A tryptophan sits among the strands of the target, a DUF2262 domain-containing protein, with tyrosines and acidic side chains for company. A 79-residue minibinder was modelled against this surface. All structures and binding effects described here came from calculation, not experiment.

Target sequence: MVFNINDNGDIEDFEVDWLGKKVYVSMEEAEIYNKELEKQMSLILDNVEEWDVKIKNSIVKKYLGMANNCLRENKLSVPLENVIQKLGNSLTKYDVENARNGIITENFFFQNLTIDEIMPYSISQFSVWVYDEVFFDEYVFITDAEIYEKVVFDDLTNIYKK

Starting binder sequence: MRIRDLSPEERRYLVLAAKLARAMKEKRRKRGDSDVDIFAKIVRDKDGDVTAILVIRDDGIREVELGSEEFIEEVLRRL

The binder approached with its N-terminal loop, first helix and first strand. Every mutation was made in the binder, on the best design so far, called the incumbent.

## Mutant 1

With Ile3→Phe and Lys19→Gly, predicted affinity fell far below the incumbent's. No reliable complex emerged. Loop residue Ile3 had packed against the target's Asp116, Trp129 and Val140, while Lys19 in the first helix had formed a salt bridge with the target's Glu29. Glycine removes that charge and destabilizes helices, and phenylalanine may have fitted poorly, but their effects could not be separated.

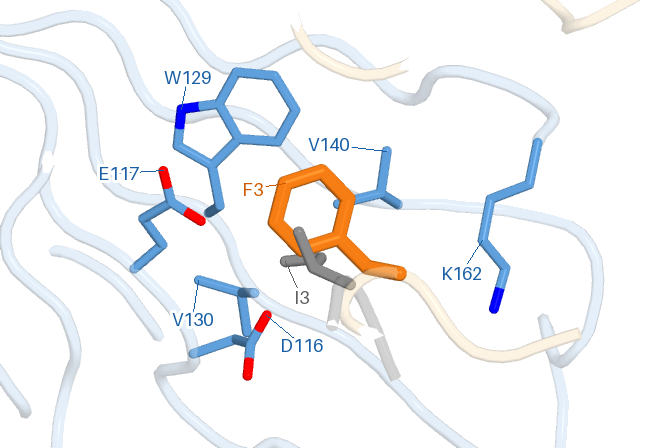
Ile3→Phe, with the old side chain gray, the new one orange, and target residues including Asp116, Trp129 and Val140 blue. The close-ups each come from a single predicted structure, whose polar contacts are dashed; the description keeps to bonds found in a majority of the models.

## Mutant 2

The binder with Ile38→Leu was expected to bind about as avidly as the incumbent. This loop position went from grazing the target to making a backbone hydrogen bond with its Asn158. Contacts at the binder's N-terminus also shifted, without net benefit, and the mutation was not kept.

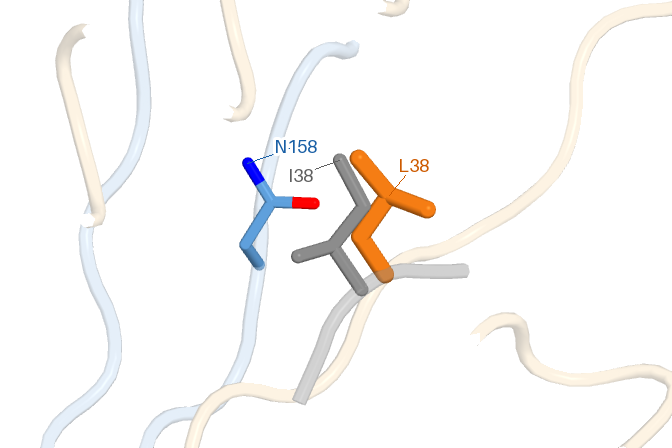
Ile38→Leu beside the target's Asn158.

## Mutant 3

Once Glu10→Val, Val15→Asn, Lys25→Ile and Ala40→Val were introduced, the modelled interaction remained essentially unaltered. In the helix, position 10 stayed peripheral, and Asn15 traded packing on the target's Met119 for a hydrogen bond to its Glu28. Ile25 removed a like charge near the target's Lys62 but lost a hydrogen bond to its Asn158. In the strand, Val40 added a backbone bond to the target's Ile159. Gains and losses may have cancelled, and the incumbent stayed.

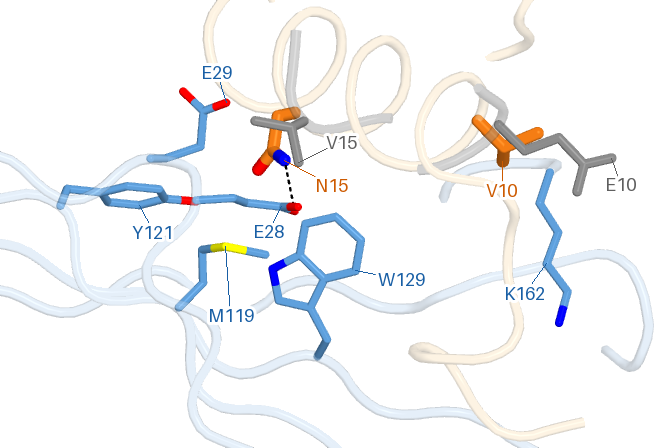
Val15→Asn and Glu10→Val with target residues including Glu28, Met119, Trp129 and Lys162.

## Mutant 4

Leu14→His with Phe39→Tyr lowered predicted affinity relative to the incumbent. Helix residue Leu14 had bridged the target's Trp129 and Tyr160. Histidine kept the tryptophan but exchanged the tyrosine for Val140 and Lys162, while strand position 39 loosened its hold on the target's Ile159. A polar ring plausibly suited the aromatic patch less well than leucine had. The pair was discarded.

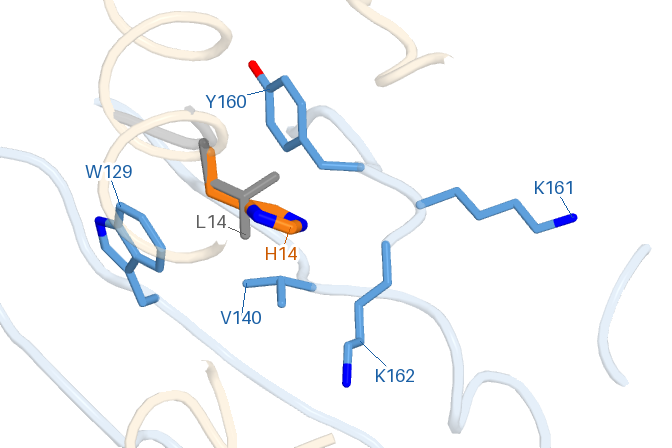
Leu14→His near the target's Trp129, Val140, Tyr160 and Lys162.

## Mutant 5

Carrying Ile3→Arg, Asp35→Pro, Ile38→Leu and Arg44→Tyr, the binder was predicted to bind more avidly than the incumbent, and replaced it. Arg3 kept the backbone bond to the target's Asp116 and exchanged the old packing for contact with Tyr24 and a salt bridge to Glu117, a natural fit for this acidic patch. Tyr44, in the strand, newly reached the target's Lys162. Leu38 again bonded to the target's Asn158, and loop residue Pro35 made no lasting contact. Since Leu38 alone had been neutral, the others probably contributed, in unknown shares.

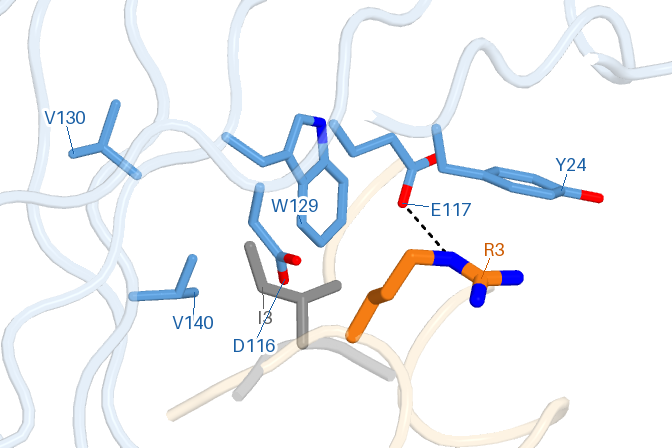
Ile3→Arg with target residues including Tyr24, Asp116, Glu117 and Trp129.

## Mutant 6

With Arg11→Tyr, Lys25→Phe and Lys41→Asn in place, the computed interaction weakened drastically. There was no trustworthy pose, and the incumbent stood. Helix residue Arg11 had paired with the target's Glu28 and Glu117, salt bridges that tyrosine cannot make. That loss was a likely cause, although Lys25 had also hydrogen-bonded to the target's Asn158. Removing Lys41 from beside the target's Lys161 would, if anything, have eased repulsion.

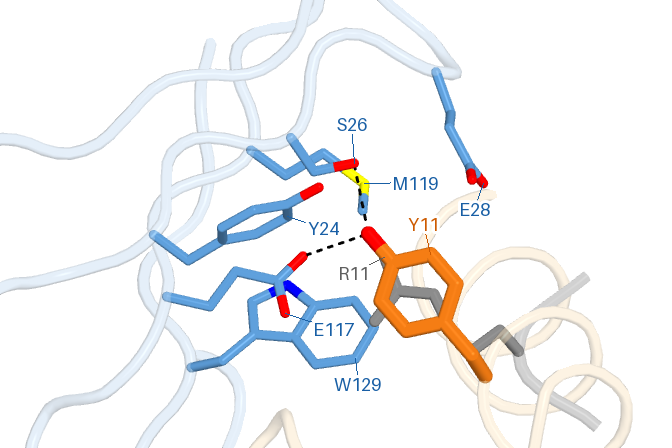
Arg11→Tyr near the target's Ser26, Glu28, Glu117 and Trp129.

## Mutant 7

Leu14→Ile with Ile42→Leu raised predicted affinity above the incumbent's, and both were carried forward. Ile14 still spanned the target's Trp129 and Tyr160. Strand residue Leu42 kept its backbone bond to the target's Lys161 and added packing on Lys162. Nearby, the binder's Ala40 gained a backbone bond to the target's Ile159. These swaps changed only branching, so a closer fit seemed the likeliest explanation.

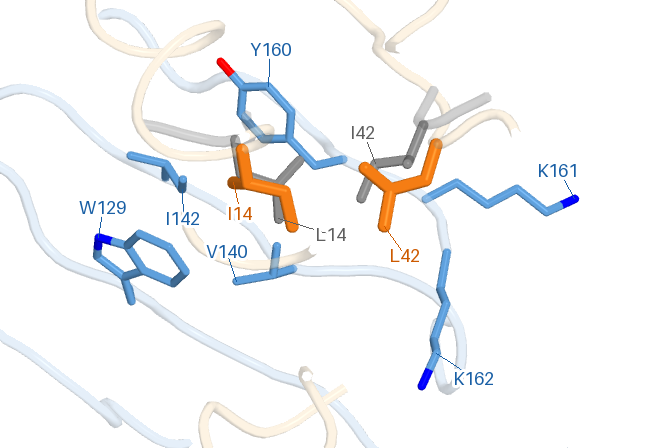
Leu14→Ile and Ile42→Leu with target residues including Trp129, Tyr160, Lys161 and Lys162.

## Mutant 8

The binder with Asp5→Gln and Ala18→Pro was expected to bind far less avidly than the incumbent. It found no credible pose and was dropped. The backbone of loop residue Asp5 had bonded to the target's Lys162, and that of Ala18 to the target's Tyr160. Proline lacks an amide hydrogen and distorts helices, making it the stronger suspect in the middle of this one.

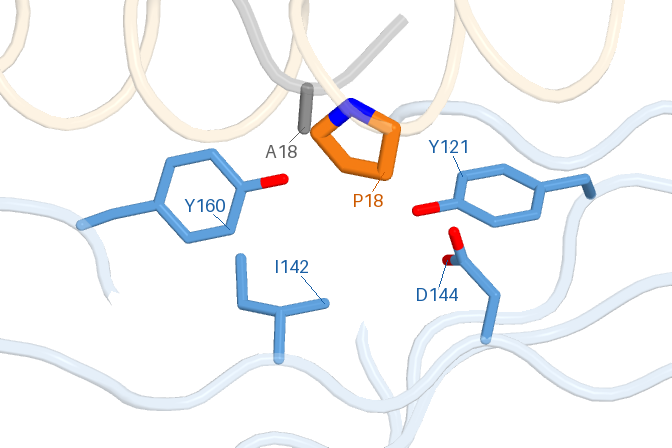
Ala18→Pro near the target's Tyr121, Ile142, Asp144 and Tyr160.

## Mutant 9

Once Arg11→Glu, Arg12→His and Phe39→Tyr were introduced, the predicted interaction weakened severely. Again no dependable complex formed, and the incumbent remained. Arg12 had made no stable contact, and Phe39 had rested on the target's Ile159. Arg11, however, had engaged the target's Ser26, Glu28, Glu117 and Trp129. A glutamate there would face two other carboxylates, so repulsion was a reasonable inference, consistent with mutant 6.

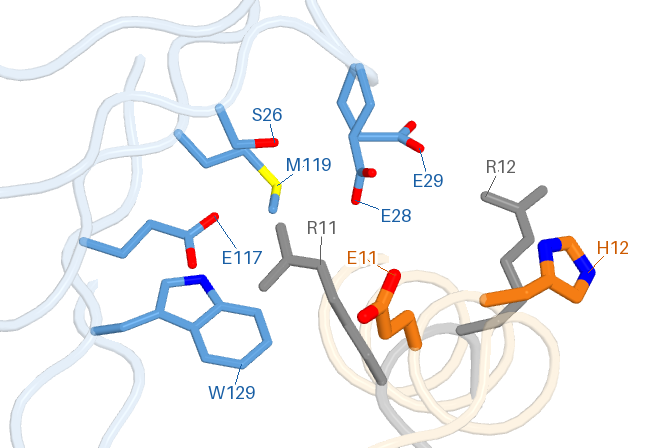
Arg11→Glu and Arg12→His, laid onto the earlier pose, with target residues including Ser26, Glu28 and Glu117.

## Mutant 10

Arg2→Lys with Ala40→Glu left predicted affinity far below the incumbent's, and was rejected. The binder shifted position. Lys2, in the N-terminal loop, lost arginine's packing on the target's Tyr131 and its salt bridge to Glu133. Glu40 lost contact with the target's Tyr160 and the backbone bonds to Ile159 and Lys161. Since valine had been tolerated there, a longer, charged side chain may have disrupted the strand pairing.

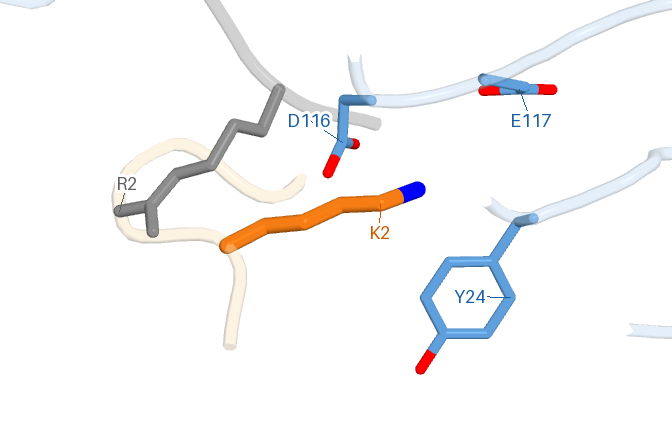
Arg2→Lys, with the old binder laid onto the new pose, near the target's Tyr24, Asp116 and Glu117.

## Mutant 11

With Lys25→Trp alone, the binder was predicted to bind more avidly, and became the incumbent. Lysine had packed on the target's Leu156, whereas tryptophan covered both Leu156 and Asp154. Its broad ring probably buried more surface. Further along the helix, the binder's Arg22 gained a salt bridge to the target's Asp144.

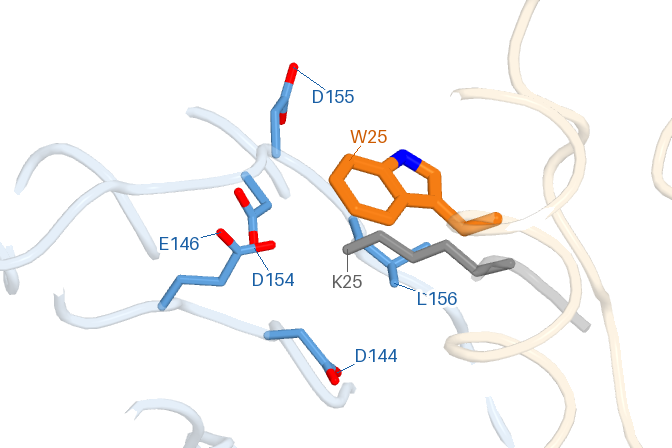
Lys25→Trp with target residues including Asp144, Asp154 and Leu156.

## Mutant 12

After Val15→His, Asp37→Asn, Lys41→Glu and Ser68→Thr, the modelled interaction persisted at about the incumbent's strength. His15 exchanged the target's Trp129 for Tyr121. Loop residue Asn37 reduced a salt bridge with the target's Lys62 to a hydrogen bond, while Glu41 gained a salt bridge with the target's Lys161. Thr68 stayed off the interface. One ion pair may simply have offset the other, and none of the four was kept.

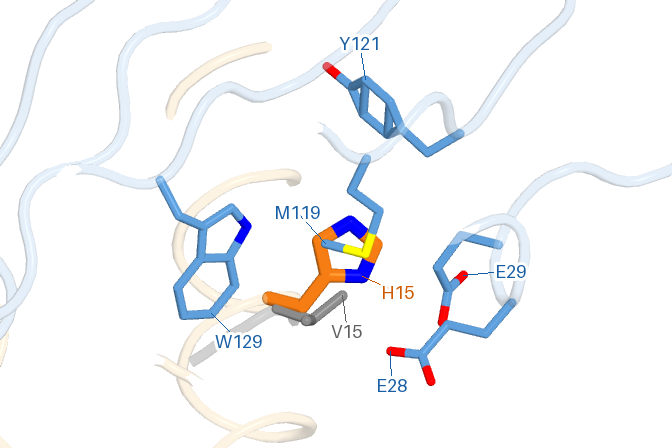
Val15→His near the target's Glu29, Met119, Tyr121 and Trp129.

## Mutant 13

Val15→Ser, Phe39→Tyr and Arg57→Leu increased predicted affinity, giving a new incumbent. Ser15 gave up most of valine's packing, and Tyr39 retained phenylalanine's contacts with the target's Tyr139, Ile159 and Lys161. Leu57, in the second strand, stayed clear of the target. The binder's Arg3 gained the target's Glu28, Met119 and Trp129, but a similar shift had accompanied mutant 12, so the contacts did not fully explain the improvement.

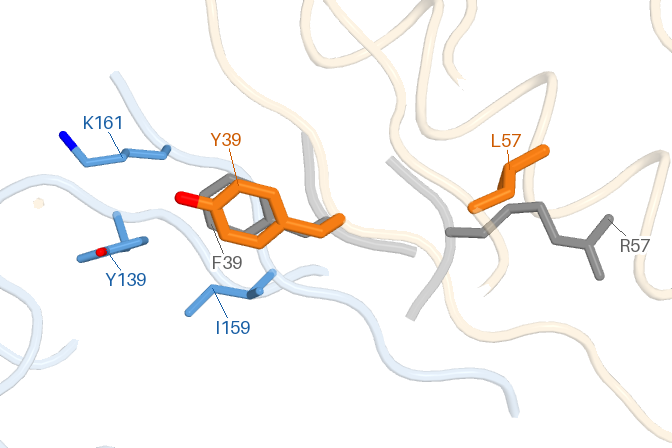
Phe39→Tyr and Arg57→Leu with the target's Tyr139, Ile159 and Lys161.

## Mutant 14

The binder with Trp25→Lys and Leu54→Glu was expected to bind less avidly than the incumbent, which stayed. Lys25 still touched the target's Asp154 and Leu156, even adding a hydrogen bond to the Asp154 backbone. Together with mutant 11, this suggested that the ring was worth more than a polar contact. Position 54, in the second strand, had no steady target contact, but a charge there might have disturbed the binder's fold.

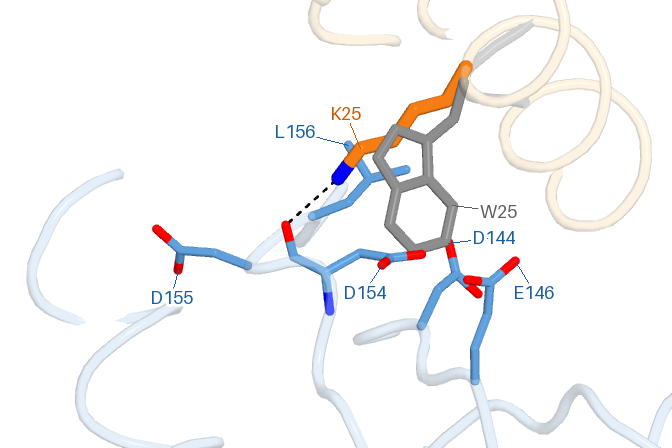
Trp25→Lys near the target's Asp154 and Leu156.

## Mutant 15

Once Ala17→Val and Leu38→Asp were introduced, the predicted interaction weakened greatly, and both were discarded. The binder moved, though helix position 17 still met the target's Tyr160. Asp38 lost leucine's backbone bond to the target's Asn158 and its packing on Asn158 and Tyr160. A carboxylate was probably a poor substitute beside that ring, although the bulkier Val17 may also have displaced the helix.

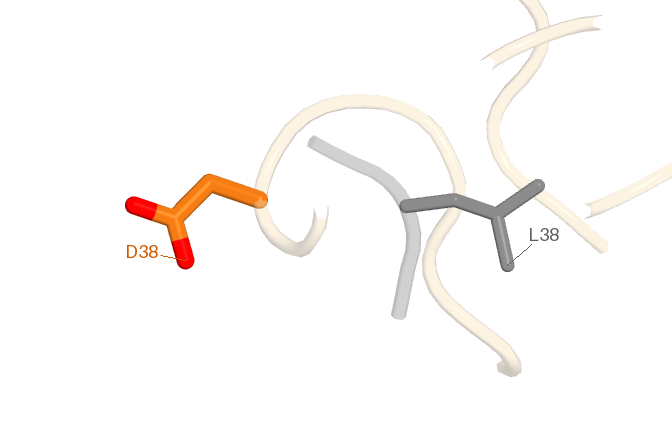
Leu38→Asp, with the old binder laid onto the new pose and no target residue close enough to draw.

## What the target wants

Mutant 13 was the best design overall, combining its mutations with those of mutants 5, 7 and 11. It had a confidently modelled interface and was predicted to bind far better than the start.

Final binder sequence: MRRRDLSPEERRYISLAAKLARAMWEKRRKRGDSPVDLYAKLVYDKDGDVTAILVILDDGIREVELGSEEFIEEVLRRL

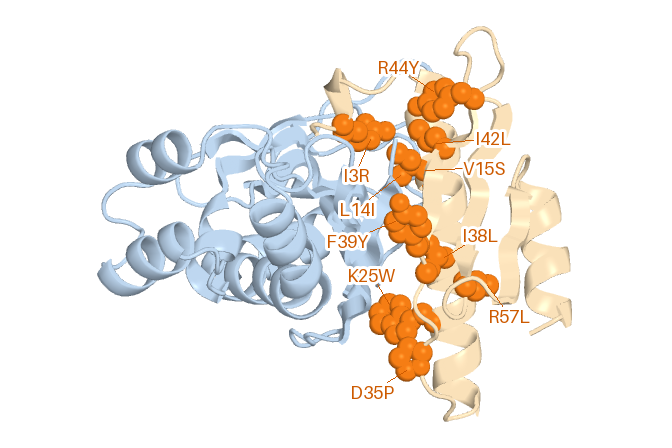
The final complex, with the target pale blue, the binder pale orange, and side chains that differ from the start as orange spheres.

The predictions favored an aliphatic side chain at binder position 14, between the target's Trp129 and Tyr160, and tryptophan at 25, over its Asp154 and Leu156. They also favored a strand paired with the target's backbone around Lys161, with a small uncharged residue at 40 and hydrophobic or aromatic residues at 38, 39, 42 and 44. The best design met the target's acidic patches with arginines at 2, 3, 22 and 29. Arginine at 11 also seemed worth keeping, although it was not among the final contacts. Position 15 accepted varied side chains.

The predictions disfavored mutants that removed Arg11, placed acids at 38 or 40, put histidine at 14, or introduced proline or glycine into the first helix. Each of these came with other mutations, so those cautions remained inferences.